# Designing a nanobody against a Desulfobacterales protein

The target is the dinitrogenase iron-molybdenum cofactor biosynthesis domain-containing protein from Desulfobacterales.

Target sequence: MIRIAIPVFHKRVSPVLDNCTRLLIIDFDQDSEISRQEISLVKFSLVERFNLIKKMNVNVIICCAISEVMDYMIHGTDIQLICGIVGDVNQVLAAHLSNQLDDASFNMPG

Starting nanobody, numbered sequentially along its chain: DVQLQASGGGSVQAGGSLRLSCVASQNLDDFYLMGWYRQVPGSQRERVALISEIRTNYAGSVEGRFTISRDNAKNSIYLQMNNLKPEDSAVYYCRARGEGSYWGQGTQVTVSS

Here is the predicted structure of the unmutated complex.
């Protein structure tokens, strides 16, 4: 089972993980989505956000922007970090499952 | 309770064409990714082509020869297969992914030399 976390605002990837209000958690069995849930992060500090991600056994984070501090903490784990990603959450998920996330339309300009 | 019905398989000589159809029991907007896979006996199913609302994806072995499309009004996706080769012979399955993953029954494609 693979657990993916995506910071979200409405149906889109949220601009910054460090201060996003909601985190989408999606569970995959092999390559099939078996559940999803959204968690409110409104009162979570940066450290509390990182600790939650670790506690939930997240395997992959797909996000737009991330602070250097959060980036450093995540790189100290086994969590795969995919940053610079923009777009509709379901289109981002479709692209991830089809190995098309490196396409320019899903990435912030340079 | 999602049902997918695949059809359009058959026998054709190398260089020929076939068009596969897959009809879903509900609106395609319920799925963020659909596509076609194929399987020969004794092997794993392999990806052939995927389609989302805005993108397509093809296996390298079929790129330029196969075209995936969707018709939301008919709750269907299609696979146009041109310039078929004997190595394209397989059972073809359609798949829909959303909350859950669903497979259609296979349709046999046989390409003779």
């Amino acid at each position: 089972m693979i657990r993916i976390a995506i910071p979200v605002f409405h149906k889109r990837v949220s601009p910054v993980l460090d201060n996003c209000t909601r985190l989408l958690i999606i569970d995959f069995d092999q390559d099939s989505e078996i559940s999803r849930q959204e968690i409110s992060l409104v009162k979570f500090s940066l450290v509390e956000r990182f600790n939650l991600i670790k506690k939930m056994n997240v395997n992959v984070i797909i996000c737009c922007a991330i602070s250097e501090v959060m980036d450093y903490m995540i790189h100290g784990t086994d969590i795969q970090l995919i940053c610079g990603i923009v777009g509709d959450v379901n289109q981002v998920l479709a692209a991830h499952l089809s190995n098309q996330l490196d396409d320019a339309s899903f990435n912030m300009p340079g | 309770d999602v049902q997918l019905q695949a059809s359009g398989g058959g026998s054709v000589q190398a260089g020929g064409s076939l068009r596969l159809s897959c009809v879903a029991s509900q609106n395609l907007d319920d799925f963020y990714l659909m596509g076609w896979y194929r399987q020969v006996p004794g092997s794993q199913r392999e990806r052939v082509a995927l389609i989302s609302e805005i993108r397509t994806n093809y296996a390298g072995s079929v790129e330029g020869r196969f075209t995936i499309s969707r018709d939301n009004a008919k709750n269907s996706i299609y696979l146009q297969m041109n310039n078929l080769k004997p190595e394209d012979s397989a059972v073809y399955y359609c798949r829909a992914r959303g909350e859950g993953s669903y497979w259609g029954q296979g349709t046999q494609v046989t390409v003779s030399s």

All structures and binding effects described here come from computation, not from measurement.

## Across the three CDR loops

Problem 1. The starting nanobody is the first working design. What happens when Y32G removes an aromatic side chain from its CDR1?

Solution. Predicted affinity decreases. Neither design can be placed reliably on the target, so contacts cannot explain the difference.

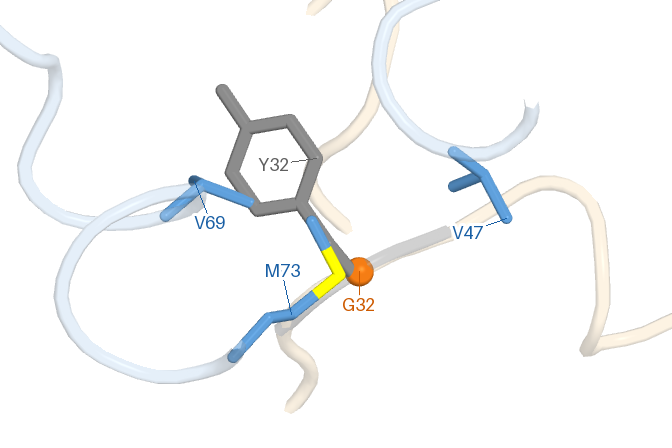
Y32G is shown with target V47, V69 and M73, with the old side chain gray, the new one orange and the target's residues blue. Dashes in these pictures mark polar contacts in a single prediction; the text goes by what most predictions agree on, which may be fewer bonds.

Problem 2. I54L/G98D moves a side-chain branch in CDR2 and adds a negative charge to CDR3. How does the pair fare?

Solution. It comes out behind in the prediction. The binding arrangement remains uncertain, and the effects of the two changes cannot be separated.

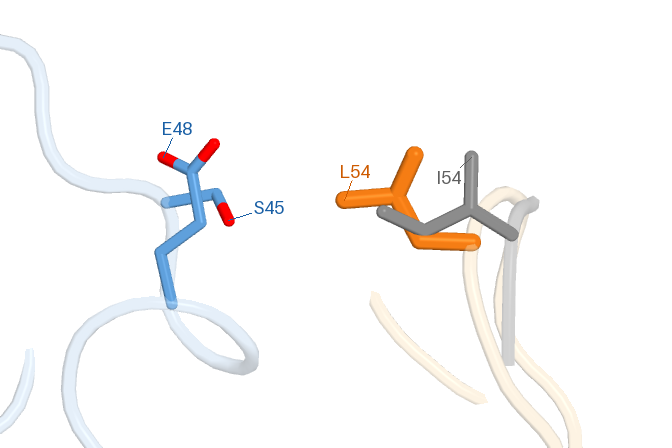
I54L is shown with target S45 and E48.

Problem 3. What does L33F do by trading a CDR1 leucine for a larger, aromatic residue?

Solution. The change is predicted to be harmful. Phenylalanine offers more nonpolar surface, but there is no dependable model of the complex to show what that surface would meet.

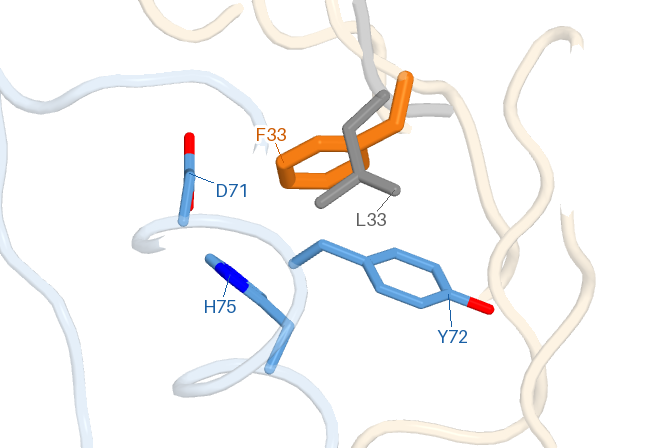
L33F appears with target D71, Y72 and H75.

Problem 4. Y32L/R55L/R95Y changes a residue in each CDR, making the first aliphatic and removing positive charges from the other two. What is the result?

Solution. The combination is disfavored by the calculation. This more hydrophobic binder still has no clear position on the target, leaving the cause open.

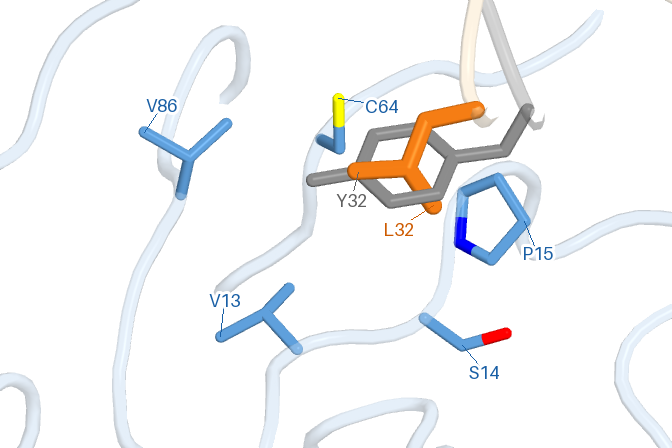
Y32L is drawn with target V13, S14, P15, C64 and V86.

Problem 5. N57T/G100L exchanges small polar residues in CDR2 and replaces a flexible CDR3 glycine with leucine. Which way does the prediction move?

Solution. Predicted affinity decreases, again without trustworthy contacts to interpret. The starting sequence remains the working design.

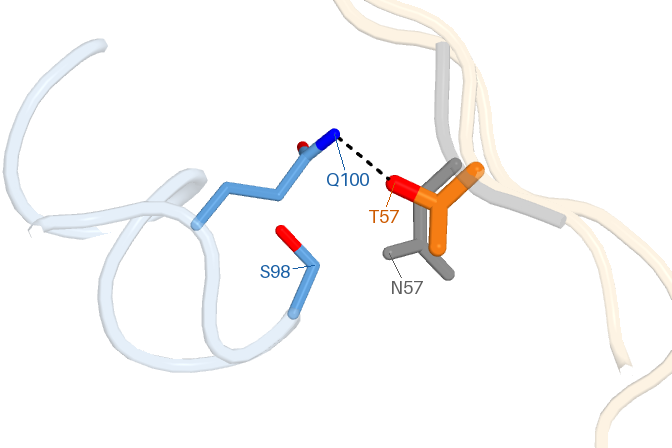
N57T is shown with target S98 and Q100.

Problem 6. R55K keeps a positive charge in CDR2 but carries it on an amine instead of a guanidinium group. What effect does that have?

Solution. Predicted affinity increases greatly. A well-defined complex emerges, in which binder K55 forms a salt bridge with target D103 and rests against target F106.

Lysine suits this pairing of an acid and an aromatic ring because it has a charged tip on a flexible hydrocarbon stem. Since arginine is also positive, the advantage may lie in lysine's slimmer shape, although the arginine's contacts are unknown. R55K enters the working design.

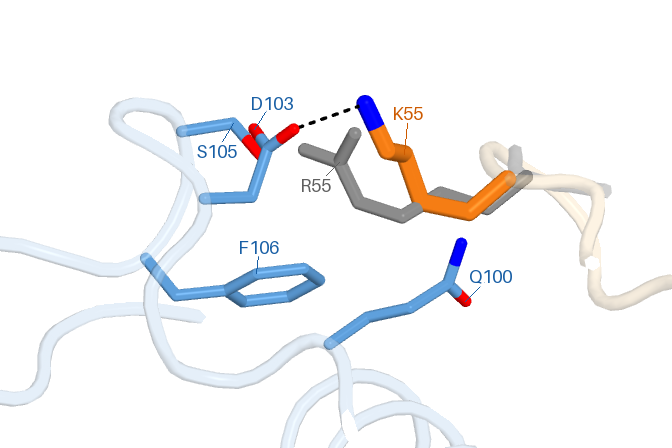
R55K appears with target Q100, D103, S105 and F106.

## CDR3 and the target's strand

Problem 7. E99N replaces a CDR3 glutamate with a shorter, neutral amide. How does it compare with the working design?

Solution. It falls far behind in the prediction, and the complex becomes uncertain. In the working design, binder E99 lies against target E33 and R36, close to the like charge of the first and salt-bridged to the second. Asparagine would remove the repulsion and the attraction together, and the result suggests that the attraction matters more in this design.

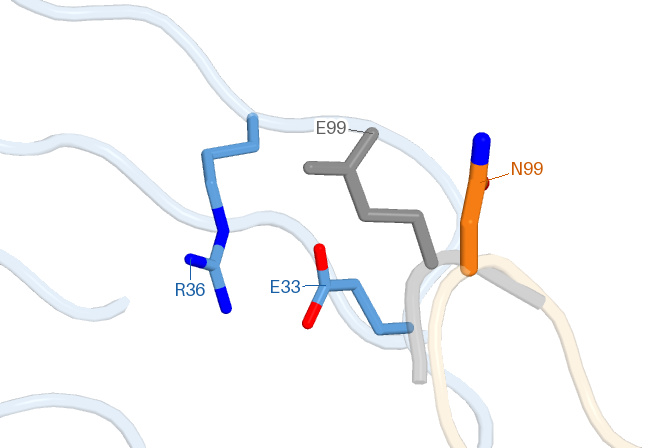
E99N is shown with target E33 and R36.

Problem 8. What follows when S101H puts an imidazole ring in place of a small hydroxyl in CDR3?

Solution. The calculation strongly disfavors it. Binder S101 sits against target S32, whereas the histidine variant has no reliable placement. The ring may be hard to accommodate with the rest of the loop as it stands.

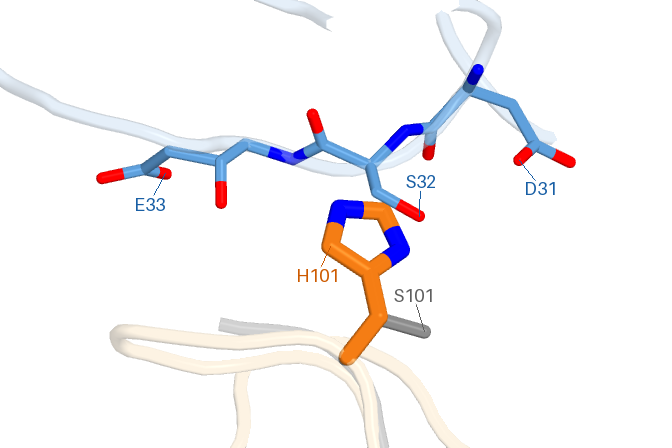
S101H is drawn with target D31, S32 and E33.

Problem 9. G100S/S101H combines that histidine with a serine at the neighboring CDR3 position. What is the effect of the pair?

Solution. Predicted affinity decreases sharply. In the working design, binder G100 makes a backbone-to-backbone hydrogen bond with target E33, next to the contact between binder S101 and target S32. Neither contact can be followed in the poorly defined variant complex. The added serine evidently does not rescue the histidine.

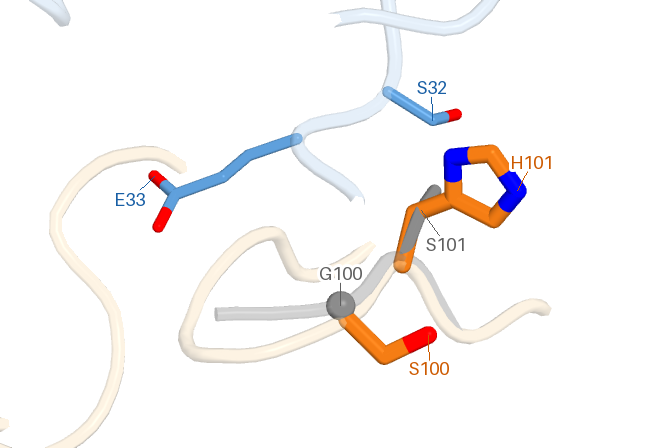
G100S/S101H is shown with target S32 and E33.

Problem 10. What does G100S do by itself?

Solution. It is predicted to be very harmful, and the binder's position is again unresolved. Glycine can adopt backbone angles that are difficult for other residues. It may be this freedom, or simply its small size, that lets the loop reach the backbone of target E33.

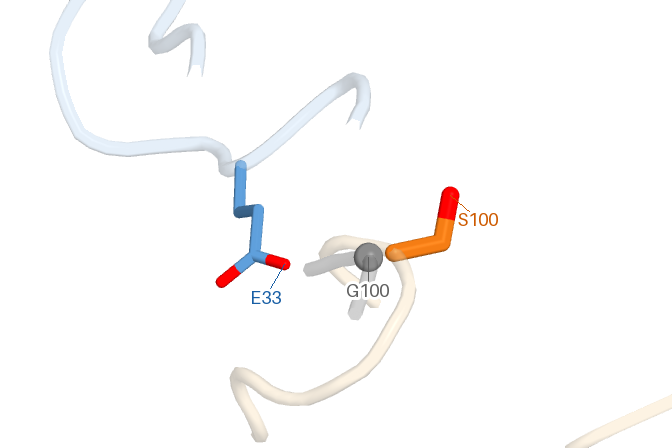
G100S appears with target E33.

Problem 11. How do the adjacent CDR3 changes E99N/G100S behave together?

Solution. They come out far behind in the prediction, with no convincing complex. The pair removes the charge that meets target R36 and the glycine that bonds to target E33, so the costs suspected for the single changes probably apply here too. The working design still carries only R55K.

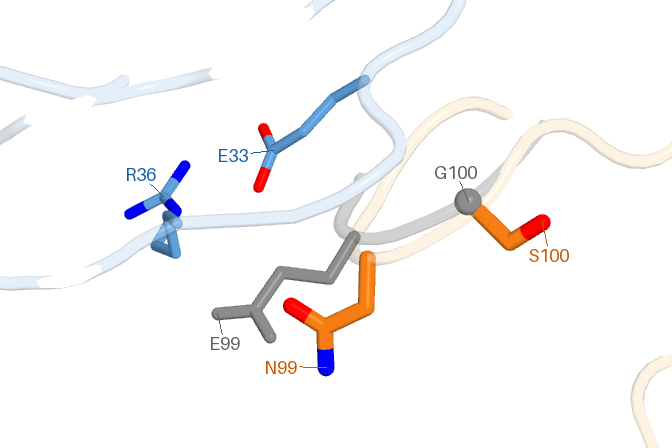
E99N/G100S is drawn with target E33 and R36.

Problem 12. R95H/R97N/S101H replaces two CDR3 arginines with shorter polar residues and enlarges position 101. Where does this variant land?

Solution. It is strongly favored by the calculation, and all three changes join the working design.

Before the changes, both arginines form salt bridges with target D31. Binder R95 also hydrogen-bonds to target S32, and binder R97 to the backbone of target D31. Afterward, binder H95 keeps the bond to S32 and lies against it, while binder N97 bonds to the backbone of target D31 and E33. Binder H101 touches target S32 and E33 and hydrogen-bonds to the E33 backbone, including through its own main chain.

Contacts shift elsewhere too. Target D31 finds partners in the binder's framework, gaining a salt bridge from R47 and a hydrogen bond and close contact from Y37. Binder E99 no longer holds its charge near target E33. In exchange, binder S52 loses a hydrogen bond to target Q91, and binder K55 leaves target F106.

Shorter residues at 95 and 97 plausibly let CDR3 settle along the target's strand and make room for H101. No single change can take the credit, but S101H shows how a change disfavored alone can belong to a favored combination.

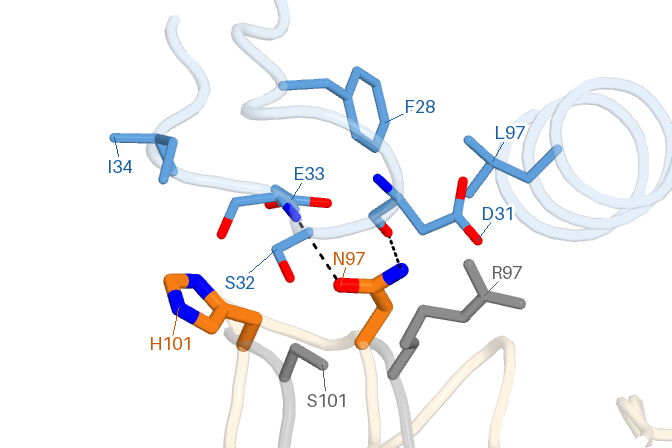
R97N and S101H are shown with target F28, D31, S32, E33, I34 and L97.

## The loops around the target's helices and strand

Problem 13. K55H/E99N places a histidine in CDR2 and removes a negative charge from CDR3. What happens?

Solution. Predicted affinity increases, and both changes are carried forward. Binder K55 touches target Q100 and forms a salt bridge with target D103. H55 stays against both, trades the salt bridge for a hydrogen bond and restores contact with target F106. Binder E53 also gains a hydrogen bond to target Q91. Histidine may suit this spot by offering polar nitrogens within a flat ring.

Binder position 99 only grazes target E33, whether it holds glutamate or asparagine. Its salt bridge to target R36 is already gone, which may explain why E99N is accepted here but not in trial 7. The contacts point toward H55 as the source of the gain, though the trial does not isolate it.

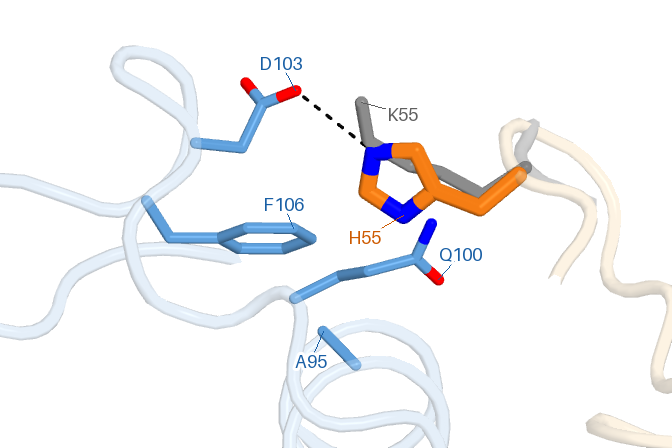
K55H appears with target A95, Q100, D103 and F106.

Problem 14. L33M/N57K/G100D brings a flexible methionine to CDR1, a positive charge to CDR2 and a negative charge to CDR3. How does the set perform?

Solution. It is predicted to be very harmful, and the variant cannot be placed with confidence. In the working design, binder L33 makes nonpolar contact with A94 and L97 on a target helix. Binder N57 lies against target S98 and bonds to its backbone, while the backbone of binder G100 bonds to target E33.

Aspartate at 100 could both restrict the loop and repel E33, in keeping with the earlier sensitivity of this glycine. Either of the other changes could also contribute.

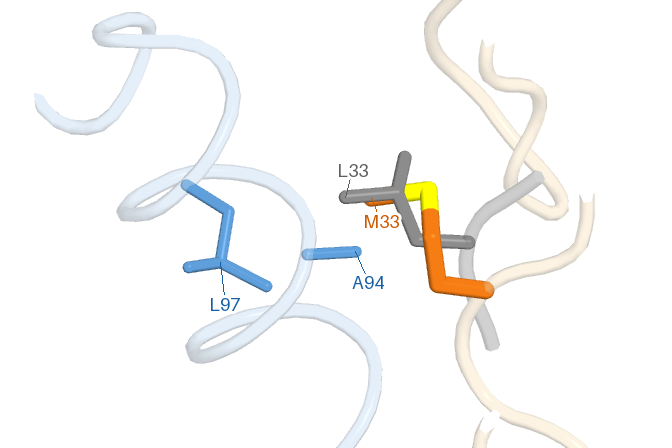
L33M is shown with target A94 and L97.

Problem 15. N97L swaps a CDR3 amide for a hydrocarbon of similar size. What does the calculation make of it?

Solution. Predicted affinity decreases steeply, and the binding arrangement loses definition. Binder N97 hydrogen-bonds to the backbone of target D31 and E33, which a leucine side chain cannot do. Leaving those polar groups without their partner is a likely cost.

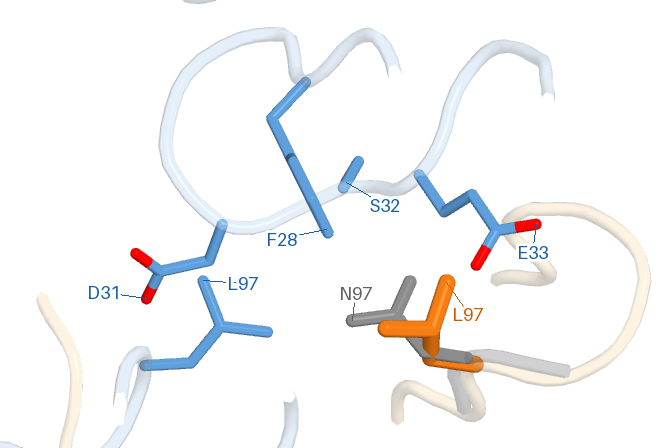
N97L is drawn with target F28, D31, S32, E33 and L97.

Problem 16. What comes of Y32P, which exchanges the CDR1 tyrosine for proline?

Solution. The variant ends up far behind in the prediction, with no settled position on the target. Binder Y32 hydrogen-bonds to target E33 and nestles against E33, N90, L93 and A94, spanning strand and helix. Proline lacks that reach and the hydroxyl, and it may also distort the loop. Glycine in trial 1 and leucine within trial 4 are disfavored too, which is consistent with a role for the tyrosine itself.

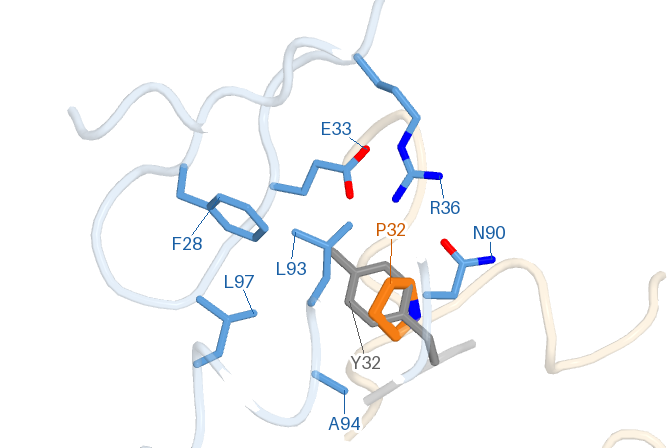
Y32P is shown with target F28, E33, R36, N90, L93, A94 and L97.

## The whole interface

The best design overall comes from trial 13. It carries R55H/R95H/R97N/E99N/S101H and is far ahead of the start in the prediction.

Final sequence: DVQLQASGGGSVQAGGSLRLSCVASQNLDDFYLMGWYRQVPGSQRERVALISEIHTNYAGSVEGRFTISRDNAKNSIYLQMNNLKPEDSAVYYCHANGNGHYWGQGTQVTVSS

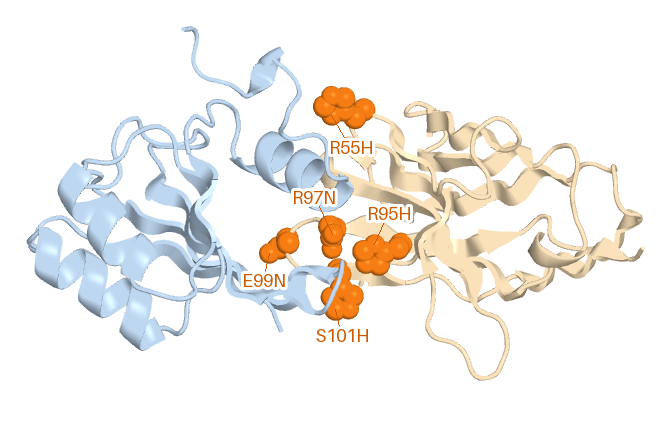
The final complex shows the target in pale blue and the binder in pale orange, with side chains that differ from the start as orange spheres.

Along target D31, S32 and E33, the predictions favor a binder that supplies hydrogen bonds, especially to the backbone. In CDR3, that means H95, N97 and H101 as a set, with glycine at 100. Framework Y37 and R47 give target D31 a hydrogen-bond partner and a positive charge.

On the target's helix, the favored design keeps an aromatic, hydrogen-bonding Y32 and a nonpolar L33. Binder L50 and N57 meet target S98, and binder E53 bonds to target Q91. Near target Q100, D103 and F106, the predictions favor a residue at binder position 55 that can both pack and engage the acid, as lysine and histidine do. Beside it, binder I54 touches F106 and the backbone of binder T56 bonds to Q100.

The predictions argue against replacing binder Y32 or G100, putting leucine at 97 or keeping arginine at 55. They also disfavor removing the charge of binder E99 while it pairs with target R36. That position, like 101, is best judged together with the rest of its loop.